The target was a retrotransposon gag domain-containing protein from Pleurotus eryngii, or possibly one domain of it, with the sequence: MDWDTYKEQMRSIFLPVNSEYTTRMSILRMKQGSRPFIDYTLDVMGKNNLLARTDSFMNDDFIRNAIEAGMEADLAVECHRENTNSVVAFKAWMDEVKHLDEKR

The starting binder was an antibody Fv with the sequences: VH: QVQLVQSGAEMKKPGASVKVSCKASGYIFIFHNMHWVRQAPGQGLEWMGWIIIFTGKTNYAQKFQDWVTMTRDTSINTAYMELRLRSDDTAVYYCARLHQGDSENEEDDWGQGTLVTVSS VL: DIQMTQSPSFLSASVGDRVTITCRASQGISDYLAWYQQKPGKAPKLLIYAADKLHRGVPSRFGGSGSGTEFTLTISSLQPEDFATYYCQQLYRDDLTFGPGTKVEIK

Here is the predicted structure of the unmutated complex.
């Protein structure tokens, strides 16, 4: 899914407070860059925790989509090669991707 | 309060298709996945697949891969399951939000079920 | 491709009995296992998630244990409302398969 389409879908969601919308949009813009996958995902999840106890809190599947969209391209290629998409459990998926990131 | 309200019972012949609807309320529809589970009379639960509501991406059980289509319409908070029917597809079809191991999201919400009867 | 089995398929018990139901996965699924209760004509209800965690509102007489490939559901003192069919489900990967079910009947 391209980035502009993803952002447009988020805009269609009812946002009760402006700071919650800004926080969600900042999560969607995050990129792994040069940092280890684990540091990137902890940063994403940490920002999502700012939305805890609100209707704007994003579940694991939504966070996984954001993480996949922002992960480093070479890591994403490795994830496809190793078929990590078949892992449904969020924490197990993160652990497998973390291991792939550490190997490269 | 979360509610999943499904379309009514259907009587179909083999070779026809059925499209079951599941209208969601009480939560932010696009933040959650939707699973489809069926149960033939007197039989156990059979997982058919799931759809990521936000993206529309689907994951079908291998048994149903060429037979089922799961879609959604986010403008009316409704998920759909369409199945190309064979004579052994008589079952109650459920939509459900299932708990997927995340301790912070204890999802356990099921539609009332839709009986689809396939008779020759 | 993870196969789930349950034993026993049928169980006859009296009110007050301790009941144990076993679920096996054909490969390791860590603790990504759920237990459901279903009564005739009703949708299933979640009892246990993550192998051993009680879903909210579920009575404390229900308990789950196990990891990897072998899991148990225990009802410490069977009540009249517990006569139902119980299913496990793996939620780790691939097809999120259910076990075949264990029917608990009144003796």
């Amino acid at each position: 899914m391209d980035w502009d389409t993803y952002k447009e879908q988020m805009r269609s969601i009812f946002l009760p407070v402006n700071s919650e919308y800004t926080t969600r949009m900042s999560i969607l813009r995050m990129k792994q860059g040069s940092r280890p996958f684990i540091d990137y995902t902890l940063d994403v999840m940490g920002k999502n925790n700012l939305l805890a106890r609100t209707d704007s809190f994003m579940n694991d599947d939504f966070i996984r989509n954001a993480i996949e969209a922002g992960m480093e391209a070479d890591l994403a290629v490795e994830c496809h090669r190793e078929n990590t998409n078949s892992v449904v459990a969020f924490k197990a998926w993160m652990d497998e991707v973390k291991h792939l990131d550490e190997k490269r | 309060q979360v509610q999943l309200v499904q379309s009514g019972a259907e009587m179909k012949k083999p070779g026809a298709s059925v499209k079951v609807s599941c209208k969601a309320s009480g939560y932010i529809f696009i933040f959650h996945n939707m699973h489809w589970v069926r149960q033939a009379p007197g039989q156990g639960l059979e997982w058919m697949g799931w759809i990521i509501i936000f993206t529309g991406k689907t994951n079908y059980a291998q048994k149903f891969q060429d037979w089922v289509t799961m879609t959604r319409d986010t403008s009316i908070n409704t998920a759909y399951m369409e199945l190309r029917l064979r004579s052994d597809d008589t079952a109650v079809y459920y939509c459900a939000r299932l708990h997927q191991g995340d301790s912070e999201n204890e999802e356990d919400d099921w539609g009332q079920g839709t009986l689809v009867t396939v008779s020759s | 491709d993870i196969q789930m089995t349950q034993s026993p398929s049928f169980l006859s018990a009296s009110v007050g009995d301790r009941v144990t139901i076993t679920c096996r996965a054909s490969q390791g699924i860590s603790d990504y296992l759920a237990w459901y209760q279903q009564k005739p004509g009703k949708a299933p209800k979640l009892l246990i998630y993550a192998a051993d965690k009680l879903h909210r509102g579920v009575p404390s007489r229900f308990g789950g244990s196990g990891s990897g490939t072998e899991f148990t559901l225990t009802i410490s003192s069977l009540q009249p409302e517990d006569f139902a069919t119980y299913y496990c489900q793996q939620l780790y990967r691939d097809d999120l398969t259910f076990g075949p079910g264990t029917k608990v009947e009144i003796k």

Binder residues are marked HC (heavy chain) or LC (light chain) and numbered sequentially along each chain; residues without a prefix belong to the target. The site had two main parts. HC loops met the stretch from Phe57 to Asn65, which includes the acidic pair Asp60 and Asp61, while LC loops lay along Ser86 to Ala92 and reached Glu96. All structures and binding effects described here were computed, and however plausible, they remain unmeasured predictions.

The first design carried HC Phe31→Leu/HC Glu104→Thr/LC Tyr92→Arg. HC Phe31 had rested against Arg24 and Phe62, and HC Glu104 had no consistent partner. LC Tyr92 had made backbone hydrogen bonds with Val88 and Ala89, touched Ala92 and hydrogen-bonded to Glu96. The design ranked worse than the start and could not be placed reliably. Losing the well-connected tyrosine was a plausible cause, though it was not tested alone.

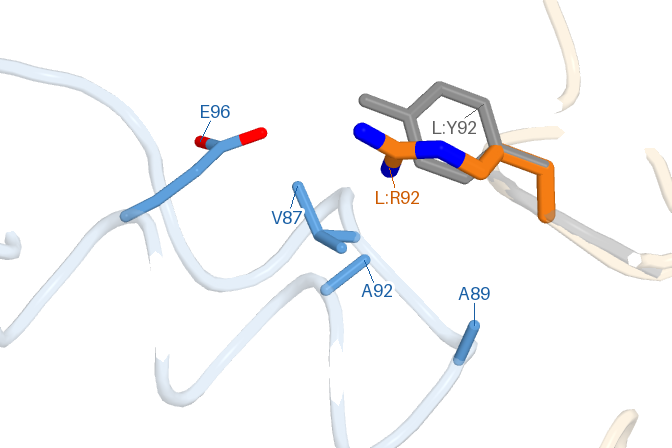
LC Tyr92→Arg, overlaid on the earlier pose near Val87, Ala89, Ala92 and Glu96, with the old side chain gray, the new one orange and target residues blue. Only one of the repeated predictions is pictured each time, with dashes for its possible hydrogen bonds; a bond that most other predictions lack is treated as absent in the text.

HC Phe31→Trp/LC Asp94→Glu enlarged the ring beside Arg24 and Phe62 and lengthened an LC residue that bonded to Ser86 through its backbone. Predicted binding was about the same. The tryptophan additionally reached Met58 and the glutamate touched Val88, but this extra contact apparently added little.

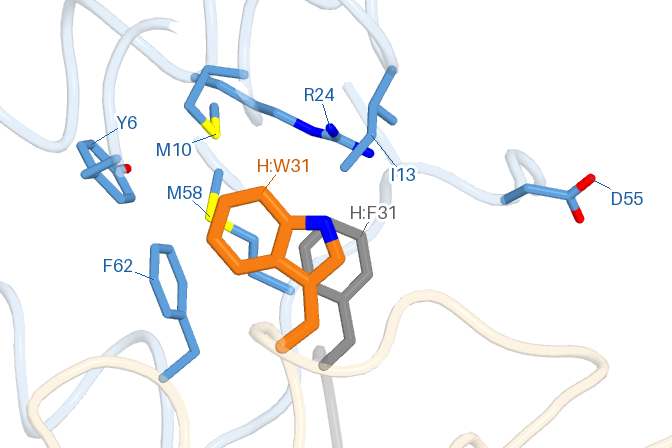
HC Phe31→Trp with Arg24, Met58 and Phe62.

In LC Tyr32→Asn/LC Asp94→Lys, the residue bonded to Ser86 changed charge, and the tyrosine replaced had lain against Ala89 and Ala92, hydrogen-bonding to the latter's backbone. The ranking hardly moved. LC Asn32 kept only the Ala89 contact, and HC Glu106 gained a bond to the Asp60 backbone. LC Lys94 retained the Ser86 bond, as suited a main-chain interaction indifferent to side-chain charge.

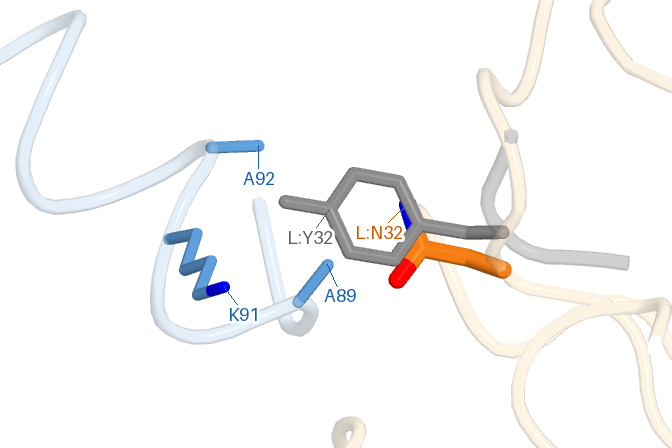
LC Tyr32→Asn with Ala89, Lys91 and Ala92.

HC Glu107→Asn/LC Tyr92→Trp altered a glutamate that grazed Asn59 and the tyrosine spanning Val88, Ala89, Ala92 and Glu96. The pair was predicted to impair binding, and no dependable complex emerged. Tryptophan is bulkier than tyrosine and, like arginine, lacks its hydroxyl, so the fit at LC 92 may have been specific, although the HC substitution could also have contributed.

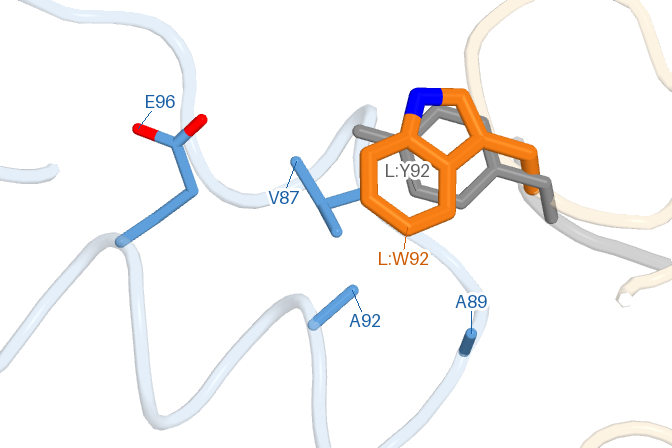
LC Tyr92→Trp with Val87, Ala89, Ala92 and Glu96.

Next came HC Thr55→Ser/LC Tyr32→Glu, at a marginal contact with Asn65 and the ring over Ala89 and Ala92. Predicted binding was essentially unchanged. HC Ser55 had no regular partner and LC Glu32 touched only Ala89, while HC Ile28 and HC Ile30 picked up contacts near the target's N-terminus. Either these compensated, or the LC Tyr32 ring contributed little.

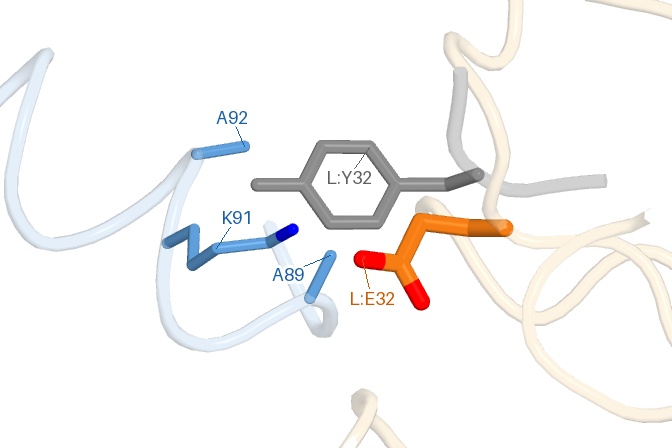
LC Tyr32→Glu with Ala89, Lys91 and Ala92.

HC Phe31→Ser/LC Leu91→Tyr removed the ring against Arg24 and Phe62 and replaced a leucine that only brushed Val88 and Ala89. Predicted binding was stronger, and this became the working design. HC Ser31 preserved the position's backbone hydrogen bond to Asn59, and LC Tyr91 formed a new one with the Ala89 backbone. A large side chain at HC 31 thus seemed dispensable, and the tyrosine may have seated its loop more closely, though the two effects could not be separated.

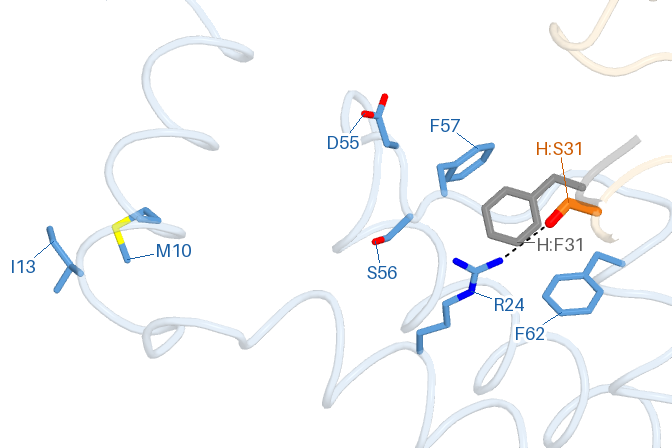
HC Phe31→Ser with Arg24, Phe57 and Phe62.

On this background, HC Ser103→Arg/LC Arg93→Tyr changed a serine hydrogen-bonded to Asp60 and an arginine that bonded to Ser86, lay against Val87 and formed a salt bridge with Glu96. The design ranked far worse, with no trustworthy pose. Tyrosine could not have supplied the charge for that bridge, and arginine may have been too large for the serine's place.

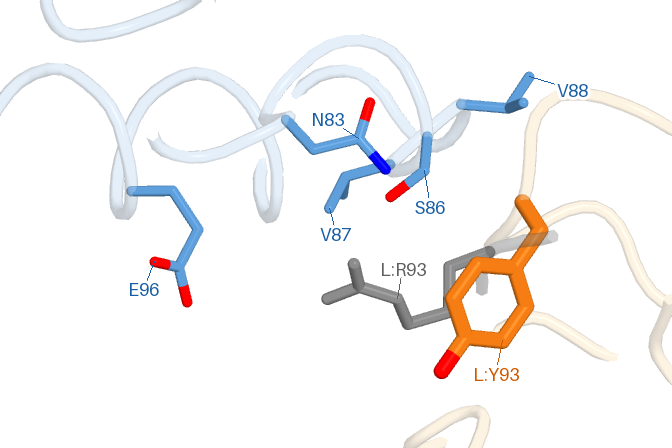
LC Arg93→Tyr with Ser86, Val87 and Glu96.

HC Ile52→Val/HC Asn105→Ser shortened one residue at the fringe of Asn65 and another resting on Phe57. The result ranked level with the working design. The valine still skimmed Asn65 and the serine lost the Phe57 contact, suggesting that neither original side chain bore much load.

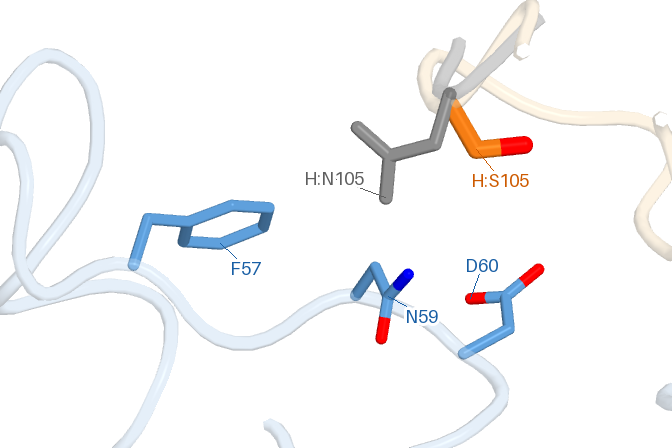
HC Asn105→Ser with Phe57, Asn59 and Asp60.

HC Gly101→Pro/LC Tyr91→Ile stiffened a loop position lightly touching Asp60 and replaced the tyrosine bonded to Ala89. Predicted binding was weaker. The proline reached Ala89 and HC Asp102 bonded to the Phe90 backbone, but HC Gln100 left Val88. LC Ile91, like the original leucine, lacked the Ala89 hydrogen bond. That loss, or a reshaped HC loop, probably outweighed the gains.

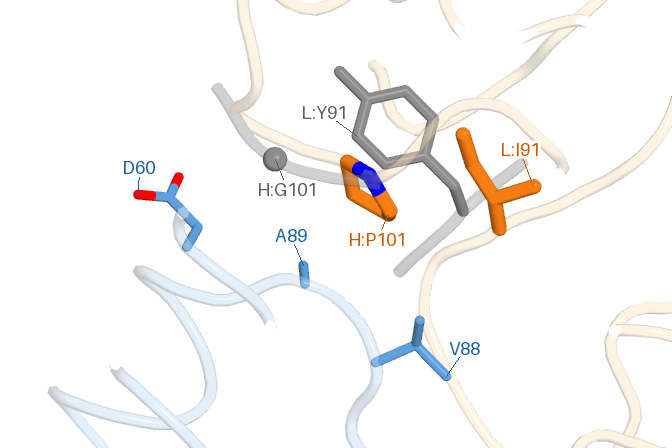
LC Tyr91→Ile and HC Gly101→Pro with Asp60, Val88 and Ala89.

HC Asn33→Glu/LC Tyr32→His/LC Arg93→Lys involved an asparagine hydrogen-bonded to Asp61, the ring over Ala89 and Ala92, and the arginine paired with Glu96. Predicted binding was much weaker, and the binder's placement was uncertain. A glutamate beside Asp61 would be expected to repel it, and lysine keeps arginine's charge without its broad hydrogen-bonding group. The histidine was less suspect, given the earlier tolerance at LC 32.

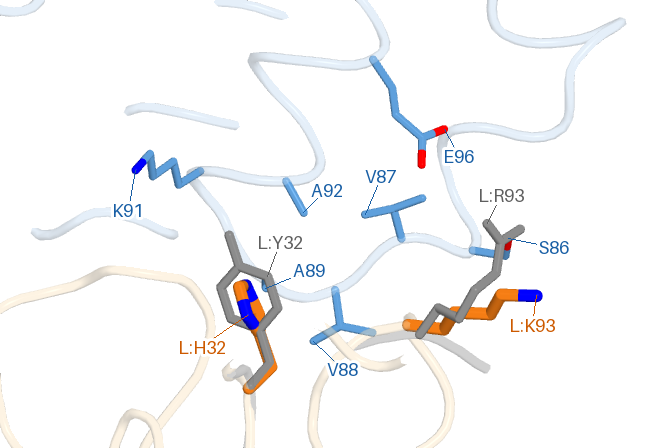
LC Arg93→Lys and LC Tyr32→His, overlaid on the earlier pose near Ser86, Val87, Ala89, Ala92 and Glu96.

HC His32→Arg/HC Gln100→Thr/LC Asp94→Thr replaced a histidine hydrogen-bonded to Asn59, a glutamine against Val88 and the aspartate bonded to Ser86. This combination was predicted to improve binding greatly and became the working design. HC Arg32 stayed against Asn59 and formed a salt bridge with Asp61. HC Thr100 kept Val88 and added a backbone hydrogen bond with Phe90, while LC Thr94 both bonded to Ser86 and nestled against it.

Nearby, HC Ser31 and HC Asn33 gained backbone bonds to Phe62 and Asp61, respectively, and HC Glu107 no longer sat close to the like-charged Asp61. Better charge pairing and closer main-chain contact offered a likely explanation, but no single substitution could be credited.

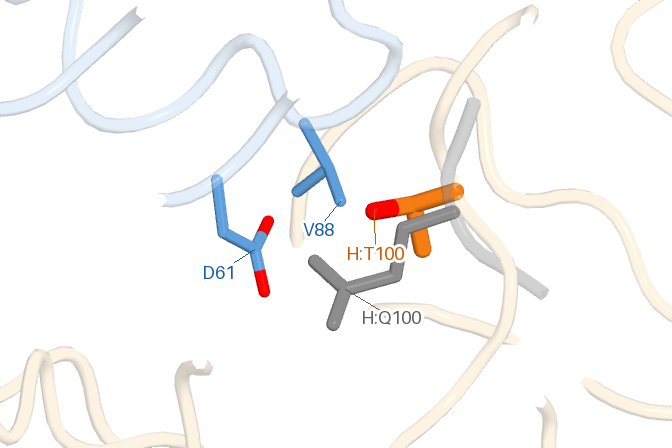
HC Gln100→Thr with Asp61 and Val88.

HC Asn33→Gly/LC Tyr91→Lys/LC Tyr92→Phe removed a side chain lying against Asp61 and changed both tyrosines whose backbones gripped the Val88–Ala89 segment. The design ranked far worse. HC Gly33 kept only its backbone bond, and neither LC Lys91 nor LC Phe92 bonded to Ala89. HC Ser31 also lost Phe62, and HC Arg32 lost Asn59. Both halves of the interface appeared to have loosened, despite added contacts from LC Arg93.

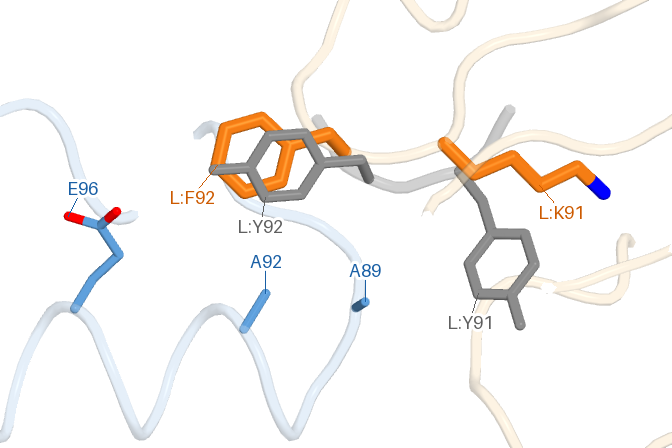
LC Tyr92→Phe and LC Tyr91→Lys with Ala89, Ala92 and Glu96.

HC Phe54→Tyr/HC Asn105→Ala added a hydroxyl to a ring touching Phe62 and Asn65 and trimmed a residue now only grazing Phe57. There was no appreciable change in predicted binding. The tyrosine kept only Asn65 and the alanine had no stable partner, consistent with both positions being peripheral.

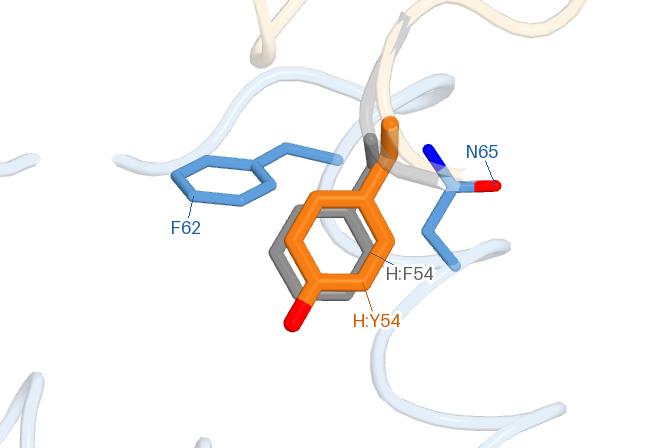
HC Phe54→Tyr with Phe62 and Asn65.

HC Asn105→Phe/LC Tyr32→Glu/LC Leu96→Glu altered the light contact with Phe57, the ring over Ala89 and Ala92, and a leucine set against Val88. The substitutions were predicted to impair binding severely, leaving no well-defined complex. Since LC Glu32 had been tolerated on the starting background, likelier causes were a charge forced against the nonpolar Val88 or excess bulk at HC 105.

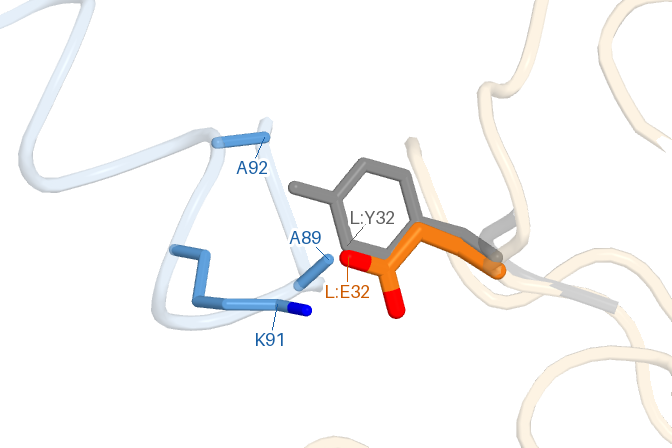
LC Tyr32→Glu with Ala89, Lys91 and Ala92.

HC His99→Arg/HC Asn105→Ala changed a histidine with no persistent target contact and the asparagine at the edge of Phe57. The design ranked better and became the working design. The alanine now rested on Phe57, HC Glu106 bonded to the Asp60 backbone, and like-charge approaches of HC Asp102 to Asp60 and HC Glu106 to Asp61 disappeared. HC Arg99 itself made no lasting target contact. Because the alanine had brought no gain alongside HC Tyr54, the arginine may have helped indirectly, by reshaping this acidic loop or offsetting its charge.

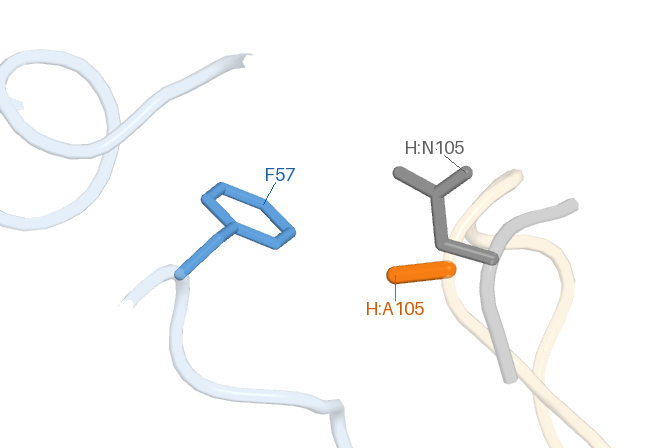
HC Asn105→Ala with Phe57.

This last design was the best overall. It combined HC Phe31→Ser/HC His32→Arg/HC His99→Arg/HC Gln100→Thr/HC Asn105→Ala with LC Leu91→Tyr/LC Asp94→Thr, ranked far better than the start and had a confidently modelled interface.

Its sequences were: VH: QVQLVQSGAEMKKPGASVKVSCKASGYIFISRNMHWVRQAPGQGLEWMGWIIIFTGKTNYAQKFQDWVTMTRDTSINTAYMELRLRSDDTAVYYCARLRTGDSEAEEDDWGQGTLVTVSS VL: DIQMTQSPSFLSASVGDRVTITCRASQGISDYLAWYQQKPGKAPKLLIYAADKLHRGVPSRFGGSGSGTEFTLTISSLQPEDFATYYCQQYYRTDLTFGPGTKVEIK

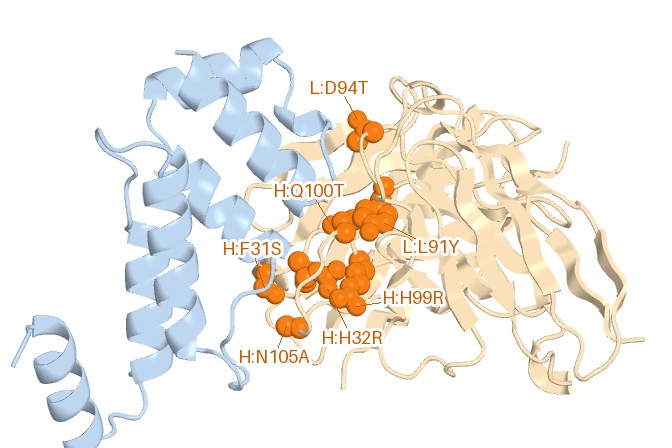
The final complex, with the target pale blue, the binder pale orange and side chains differing from the start as orange spheres.

Taken together, the predictions favored a binder that held both parts of the site through backbone hydrogen bonds, with arginines facing the target's acids. Around Asp61 and Phe62, they favored a small serine at HC 31, arginine at HC 32 and neutral asparagine at HC 33, supported by arginine at HC 99. From Ser86 to Glu96, they favored tyrosines at LC 91 and LC 92, arginine at LC 93, and threonine at HC 100 and nonpolar leucine at LC 96 against Val88. LC 94, which bonded through its backbone, accepted varied side chains, as did LC 32, and small residues sufficed at HC 105.

The changes to avoid, inferred throughout from combined substitutions, were added negative charge beside Asp61 or Val88, large side chains at HC 103 or HC 105, and replacement of LC Tyr91, LC Tyr92 or LC Arg93, even by close chemical relatives.